The target is a bacterial dinitrogenase iron-molybdenum cofactor biosynthesis domain-containing protein.

Target sequence: MKIAVTSQNRRNITEHAGKCRKFWIYDIEQNRISGRTLLELPIEQSFHQSPPQQAHPLDTVQVLIAGSMGPGLQQRLAAKGIIALVTAETDPDQAVAAYLQGTLSPRGVACTHDHGHDDAHPHAHDH

Starting nanobody, numbered sequentially: QVQLVESGGGLVQPGGSLRLSCVASGFTSDTLLTNWFRQAPGKEREFVAGVNKLNGNLYYADSVKGRFTVSRDDAKNTVYLQMNSLKPEDTGVYYCKRRLSLSPDDLWGQGTQVTVSS

The predicted pose of the binder on its target:
Amino acid sequence: MKIAVTSQNRRNITEHAGKCRKFWIYDIEQNRISGRTLLELPIEQSFHQSPPQQAHPLDTVQVLIAGSMGPGLQQRLAAKGIIALVTAETDPDQAVAAYLQGTLSPRGVACTHDHGHDDAHPHAHDH
Amino acid sequence: QVQLVESGGGLVQPGGSLRLSCVASGFTSDTLLTNWFRQAPGKEREFVAGVNKLNGNLYYADSVKGRFTVSRDDAKNTVYLQMNSLKPEDTGVYYCKRRLSLSPDDLWGQGTQVTVSS
Repeated sequence: MKIAVTSQNRRNITEHAGKCRKFWIYDIEQNRISGRTLLELPIEQSFHQSPPQQAHPLDTVQVLIAGSMGPGLQQRLAAKGIIALVTAETDPDQAVAAYLQGTLSPRGVACTHDHGHDDAHPHAHDH
Repeated sequence: QVQLVESGGGLVQPGGSLRLSCVASGFTSDTLLTNWFRQAPGKEREFVAGVNKLNGNLYYADSVKGRFTVSRDDAKNTVYLQMNSLKPEDTGVYYCKRRLSLSPDDLWGQGTQVTVSS
């Protein structure tokens, strides 16, 4: 199992996942971190620059954690079966550990990115 | 022992409605992402809609937005796809797929046929 965390500065969980080119890739074995590696994307392979239908280096991960992520990218990841999570946690090791323990508190996705002024209300469904 | 079973497919006229169900049994309970996919004859399987259980977010392909609604009943371990204003291009086999929180593997249902034709 692999978990990706956006880390443009290599230290913290960073915002703007679509523009991010640096990710910590955590290898998970038997519900434990077995290692991590830095993945650096070429600029043309950031989510912002790459087509959604094309194979992507992060297609092998099961989870992607970021400080912020637009709804278009969240849908792109969901369509590939990747769990997209936004968190206020800034430490990559702590975020991954909290995910594995079921204690990571993900931030909700903003559903108001729809265009058009009469559709300012998201189609939110309570759960 | 884990199974996903889709149901609720059928033959319907254009403009009609159907409600699909994805029922899970034998699960140890950690489903975080449930997606609906469809496959038309001669085409690749495509994403339709999904729900992230952790944050409650709903996702829709542009082709179904405003016509389809995802909902869930956690007590029945069921995810629904309400399909309104159906079109002939919605015809296909609809599959339920689940991502578990701690597994590298996805789980697929067997599919349910939806046919929209006059």

All structures and binding effects described here are computed, not measured.

The first mutant, R99S, replaces a CDR3 arginine that lies against target Gln62 and Ile83 and hydrogen-bonds to the Gly81 backbone. It is predicted to hurt binding severely. No reliable complex emerges, probably because serine is too short to reach these partners.

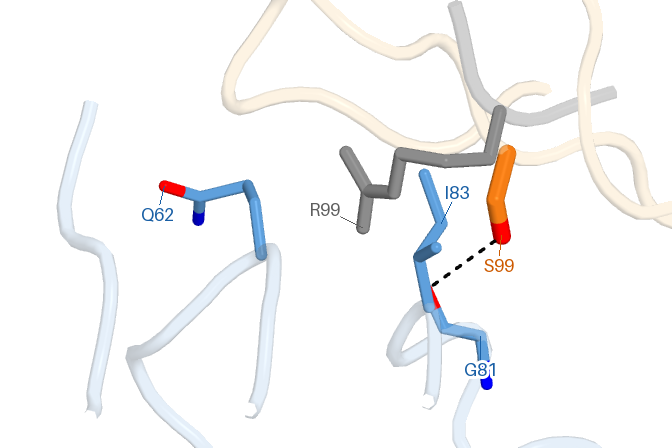
R99S with target Gln62, Gly81 and Ile83 (old side chain gray, new orange, target blue). The close-ups each come from a single predicted structure, whose polar contacts are dashed; only those that persist from model to model count as bonds in the text.

N55D alters a CDR2 asparagine that only grazes target Ala84 and Gly108. In the prediction, this mutant looks like a large improvement, and it becomes the working design. Asp55 rests against target Pro106. Its negative charge may suit the site, but this modest contact does not fully explain the gain.

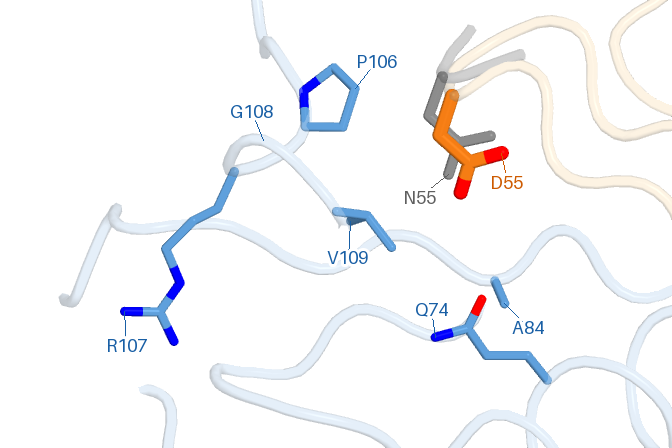
N55D with target Gln74, Ala84 and Pro106 through Val109.

D106N removes the charge from a CDR3 residue that brushes target Gly81. Predicted binding is on par with the working design, which is retained. Asparagine makes the same marginal contact, suggesting that the charge matters little.

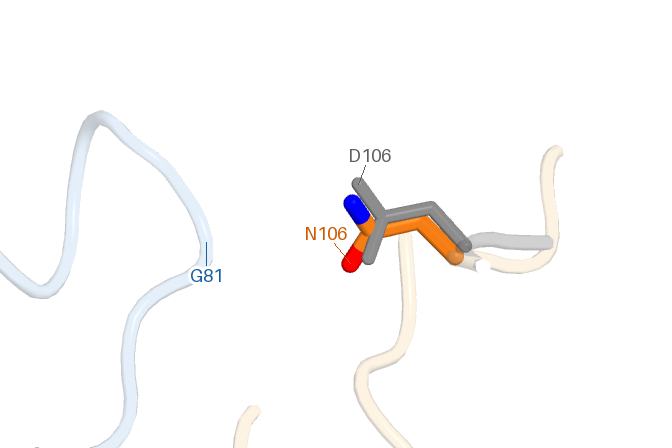
D106N with target Gly81.

D55R, Y59L and P104I together replace the binder residues touching target Pro106, the Gln74/Gln75/Ala78 helical patch and Met1, respectively. This form is modelled to grip the target far less tightly and is discarded. The pose changes: Leu59 meets target Gln101, Ile104 skims Ile83, and Arg55 hydrogen-bonds to the Asn31 backbone near Arg32. Repulsion between the two arginines and loss of the helix contacts may both contribute.

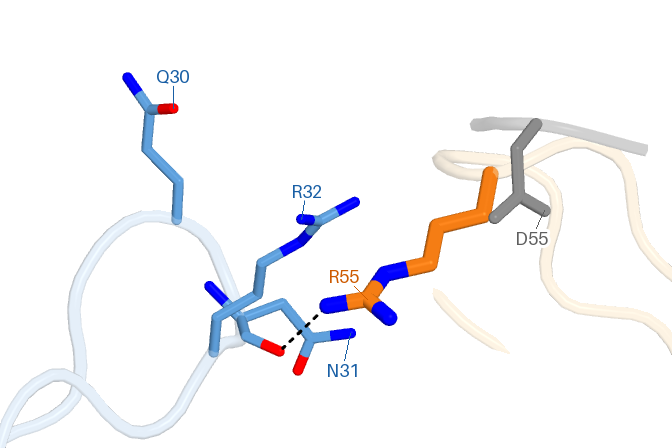
D55R near target Gln30, Asn31 and Arg32, with the old binder overlaid on the new pose.

The next mutant combines N35Q, D55Y, Y59F and L102K. Binder Asn35 in CDR1 hydrogen-bonds to the target's Ala78 backbone, Asp55 touches Pro106, Tyr59 covers the helical patch, and Leu102 contacts Asn31 and Leu100. These mutations should make binding much weaker and are dropped. No dependable pose is found; a lysine beside nonpolar target Leu100 is one possible cause among several.

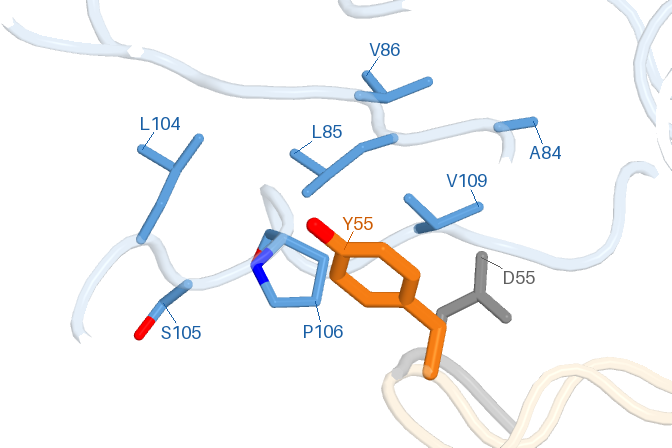
D55Y overlaid on the earlier pose, with target Ala84 through Val86 and Leu104 through Pro106.

L32M, L54F, S101A and D106P follow. Binder Leu32 contacts target Ile83 and Tyr99, Leu54 contacts Leu85, the Ser101 backbone hydrogen-bonds to Tyr99, and Asp106 brushes Gly81. The set is predicted to help binding and becomes the working design. Phe54 spreads from target Leu85 across Leu104, Ser105 and Pro106, and binder Tyr59 gains a hydrogen bond to Gln74. Met32 keeps only Ile83, Ala101 preserves the backbone bond, and the new proline makes no lasting contact. Broader nonpolar coverage by the ring is a plausible, though untested, explanation.

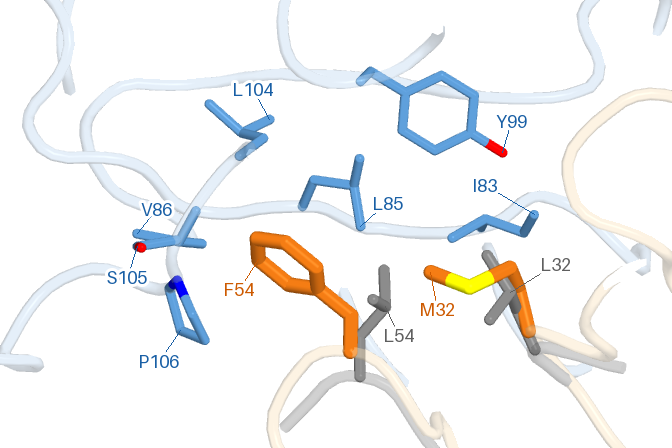
L54F and L32M with target Ile83, Leu85, Val86, Tyr99 and Leu104 through Pro106.

S103H enlarges a CDR3 residue in faint contact with target Met1 and Gln62. The computed result shows little change, and the mutation is not kept. Histidine is equally peripheral, so its ring apparently finds little to engage.

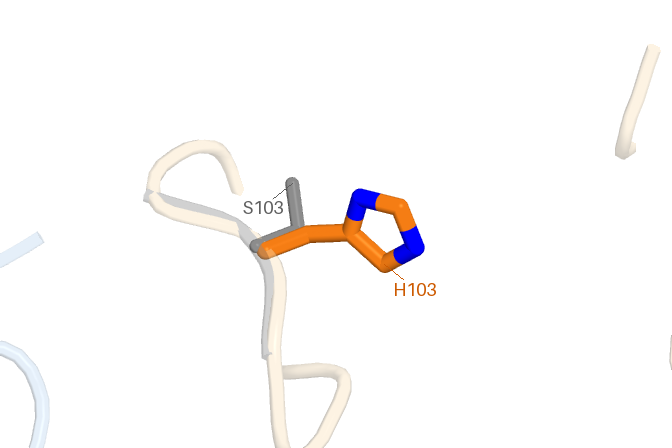
S103H, with no target residue close enough to draw.

T31I, T34S and K97N replace two CDR1 threonines without stable target contacts and a CDR3 lysine that skims target Lys80 and Gly81. The mutant is predicted to be a better binder and takes over as the working design. None of the new residues contacts the target steadily, but binder Phe37 now meets Ala79 and Arg99 settles against Gly81. The effect appears indirect, perhaps through loop positioning or removal of a positive charge near target Lys80.

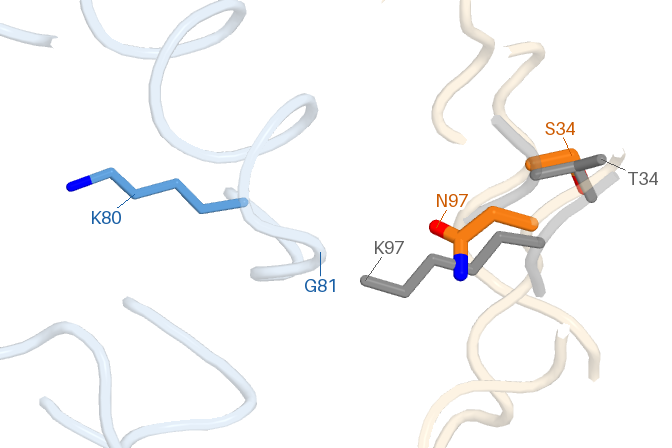
K97N and T34S with target Lys80 and Gly81.

L100I changes a CDR3 leucine that just reaches target Ile83. This form is expected to grip about as tightly, and leucine stays. Isoleucine loses the contact, which presumably contributes little.

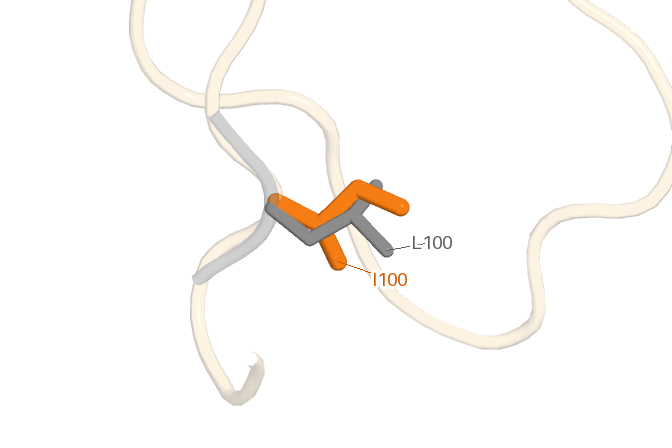
L100I, with no target residue close enough to draw.

L33P, N35T, D55Y and L100H affect binder Leu33, which lies on target Ala78 and Gly81, along with Asn35 at the Ala78 backbone, Asp55 at Pro106 and Leu100 near Ile83. The combination should weaken binding sharply and is set aside. No credible pose results. Proline may distort CDR1, although the other mutations could also be responsible.

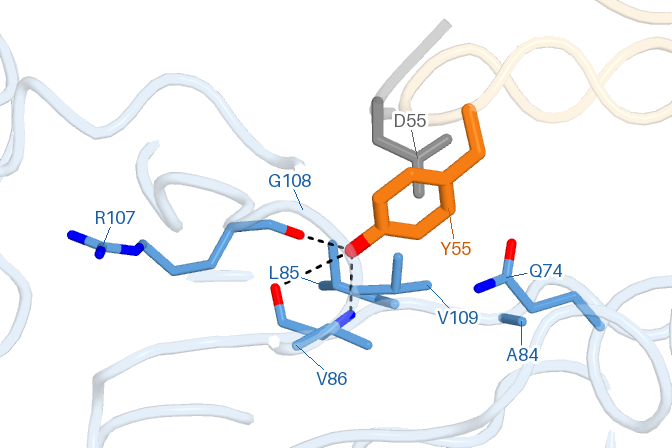
D55Y with target Gln74, Ala84 through Val86 and Arg107 through Val109.

L33G, L102M and P104A replace the binder side chains on target Ala78 and Gly81, Leu100, and Met1, respectively. They are predicted to hurt binding badly and are not retained. Met102 keeps target Leu100 and adds Asn31, Ala104 only grazes Gln62, and Gly33 loses steady contact. Binder Phe47 shifts from Gln75 to Ala78, Asn35 loses its hydrogen bond, and Arg99 no longer lies against Gly81. The gap left by Leu33 may unsettle this whole region.

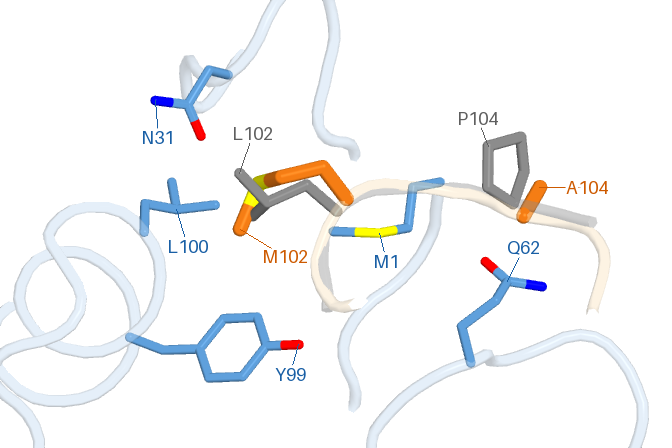
L102M and P104A with target Met1, Asn31, Gln62, Tyr99 and Leu100.

P104Y replaces the CDR3 proline resting on target Met1. The prediction looks essentially unchanged, so proline remains. Tyrosine keeps Met1 and adds Gln62, suggesting that this position has room for bulk but gains little from it.

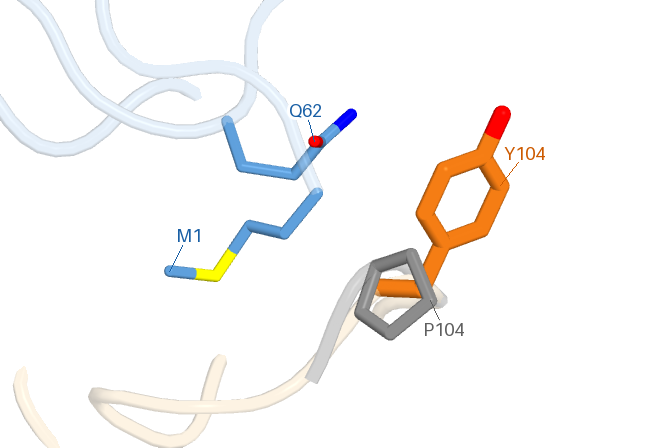
P104Y with target Met1 and Gln62.

N35Y, R99F, L102V and S103G change the binder's hydrogen-bond partners for target Ala78 and Gly81, its leucine on Leu100 and its serine near Met1 and Gln62. The mutant is predicted to be a far poorer binder and is discarded. It has no well-defined pose. Losing Arg99 may suffice, as R99S suggests, and Tyr35 could also crowd the target helix.

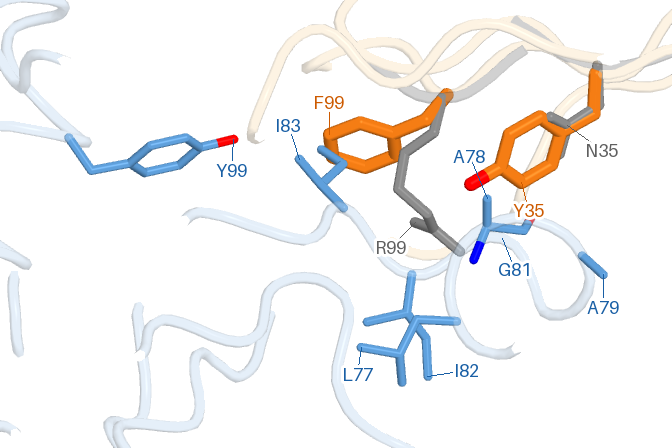
R99F and N35Y overlaid on the earlier pose, with target Leu77 through Ala79, Gly81 through Ile83 and Tyr99.

N35I alone replaces the side chain that hydrogen-bonds to the target's Ala78 backbone. The modelled grip is about as tight, and the working design is unchanged. Ile35 lies against Ala78 instead, binder Leu33 gains Ile83, and Pro104 picks up Gln62 as Arg99 leaves it. Nonpolar contact apparently compensates for the hydrogen bond.

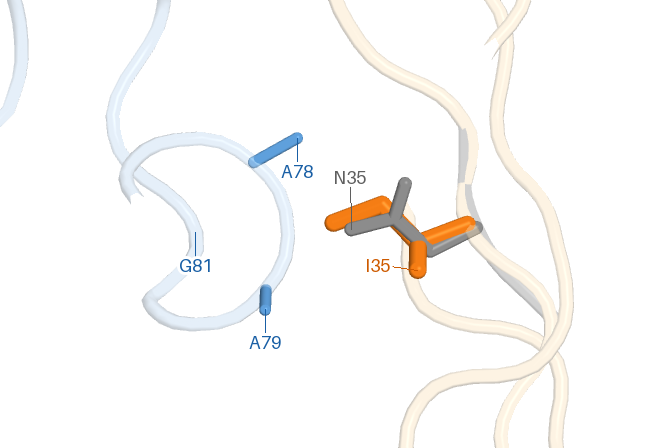
N35I with target Ala78, Ala79 and Gly81.

F54N, D55F, Y59H and P104S alter the binder's ring over target Leu85 and Leu104 through Pro106, its aspartate at Pro106, its tyrosine on the helical patch and its proline on Met1. Together they should make binding far weaker, and none is kept. Asn54 retains Leu85 and hydrogen-bonds to the Ala84 backbone, while Phe55 meets Gln74 and Ala84 through Val86. His59 loses Ala78 and the Gln74 hydrogen bond, and Ser104 only skims Met1 and Gln62. The new contacts seemingly cannot offset these losses and the uncovered target loop around Pro106.

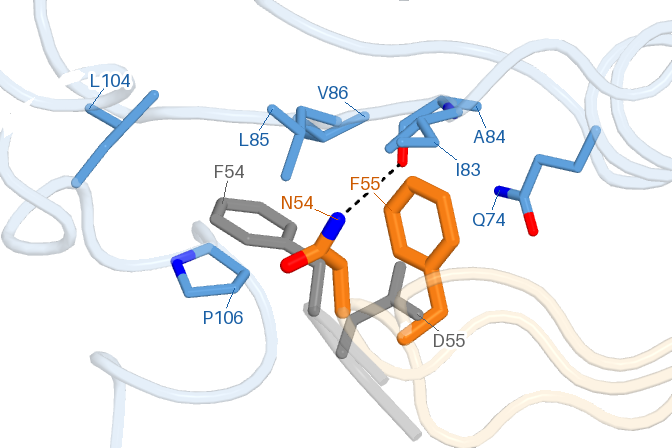
F54N and D55F with target Gln74, Ile83 through Val86, Leu104 and Pro106.

N52Y, F54Y and Y59K all fall in CDR2, where Asn52 hydrogen-bonds to the target's Ala84 backbone, Phe54 covers Leu85 and the Pro106 loop, and Tyr59 engages the helical patch. The set is predicted to hurt binding greatly and is dropped. No trustworthy complex forms. Tyr52 may be too bulky beside the target strand, and Lys59 lacks a flat face for the helix.

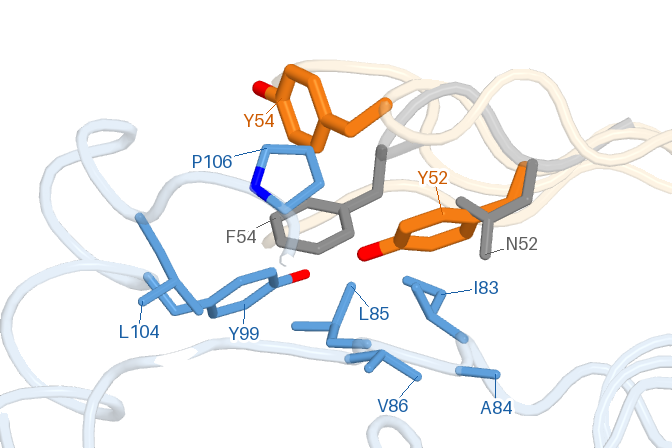
F54Y and N52Y overlaid on the earlier pose, with target Ile83 through Val86, Tyr99, Leu104 and Pro106.

N52S, F54W, Y59K and R99L change the same CDR2 positions, plus the arginine spanning target Gln62, Gly81 and Ile83. The prediction looks like a large step backward, and the working design stands. The pose is again unresolved. Leucine cannot reproduce the Arg99 hydrogen bond, but the CDR2 mutations may share the blame.

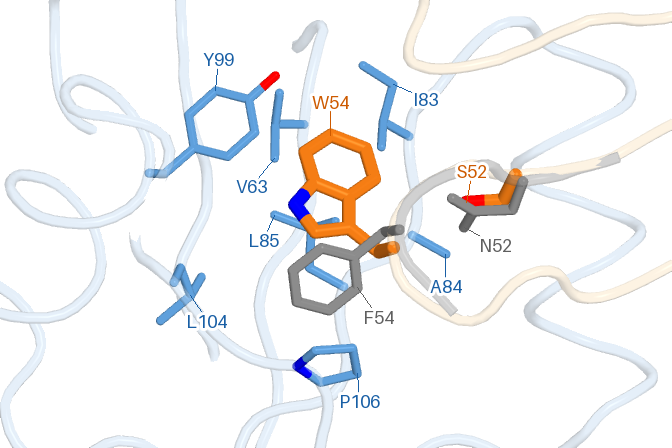
F54W and N52S overlaid on the earlier pose, with target Val63, Ile83 through Leu85, Tyr99, Leu104 and Pro106.

The best design overall carries T31I, L32M, T34S, L54F, N55D, K97N, S101A and D106P. It is predicted to bind far better than the starting nanobody, with a confidently modelled interface.

Final sequence: QVQLVESGGGLVQPGGSLRLSCVASGFTSDIMLSNWFRQAPGKEREFVAGVNKFDGNLYYADSVKGRFTVSRDDAKNTVYLQMNSLKPEDTGVYYCNRRLALSPDPLWGQGTQVTVSS

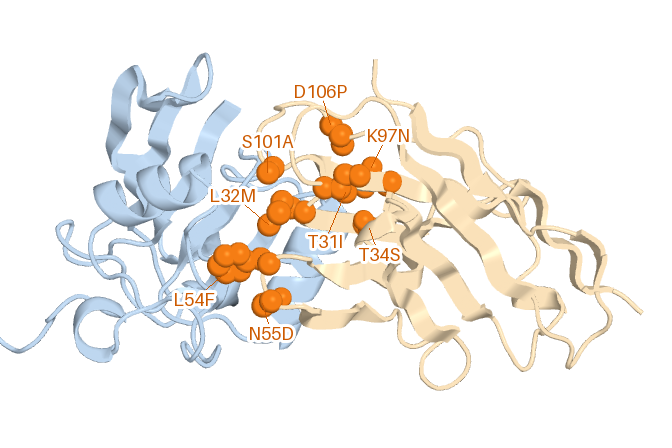
The final complex, target pale blue and binder pale orange, with side chains that differ from the start as orange spheres.

Against this target, the predictions favor keeping binder Arg99, which reaches the Gly81 backbone and Ile83, and placing aspartate at position 55 beside target Pro106. Single mutations support both choices. Combined mutations, with less certainty, favor a phenylalanine at 54 over target Leu85 and the Pro106 loop, Tyr59 along the helix at Gln74 through Ala78, Leu33 against Ala78 and Gly81, and Asn52 at the Ala84 backbone.

Binder position 35 accepts either asparagine or isoleucine against target Ala78, and positions 100, 103, 104 and 106 tolerate the single substitutions tried. The predictions argue against shortening Arg99, stripping the side chain from position 33, placing arginine or an aromatic residue at 55, or replacing several CDR2 contacts at once, although only the first of these is tested in isolation.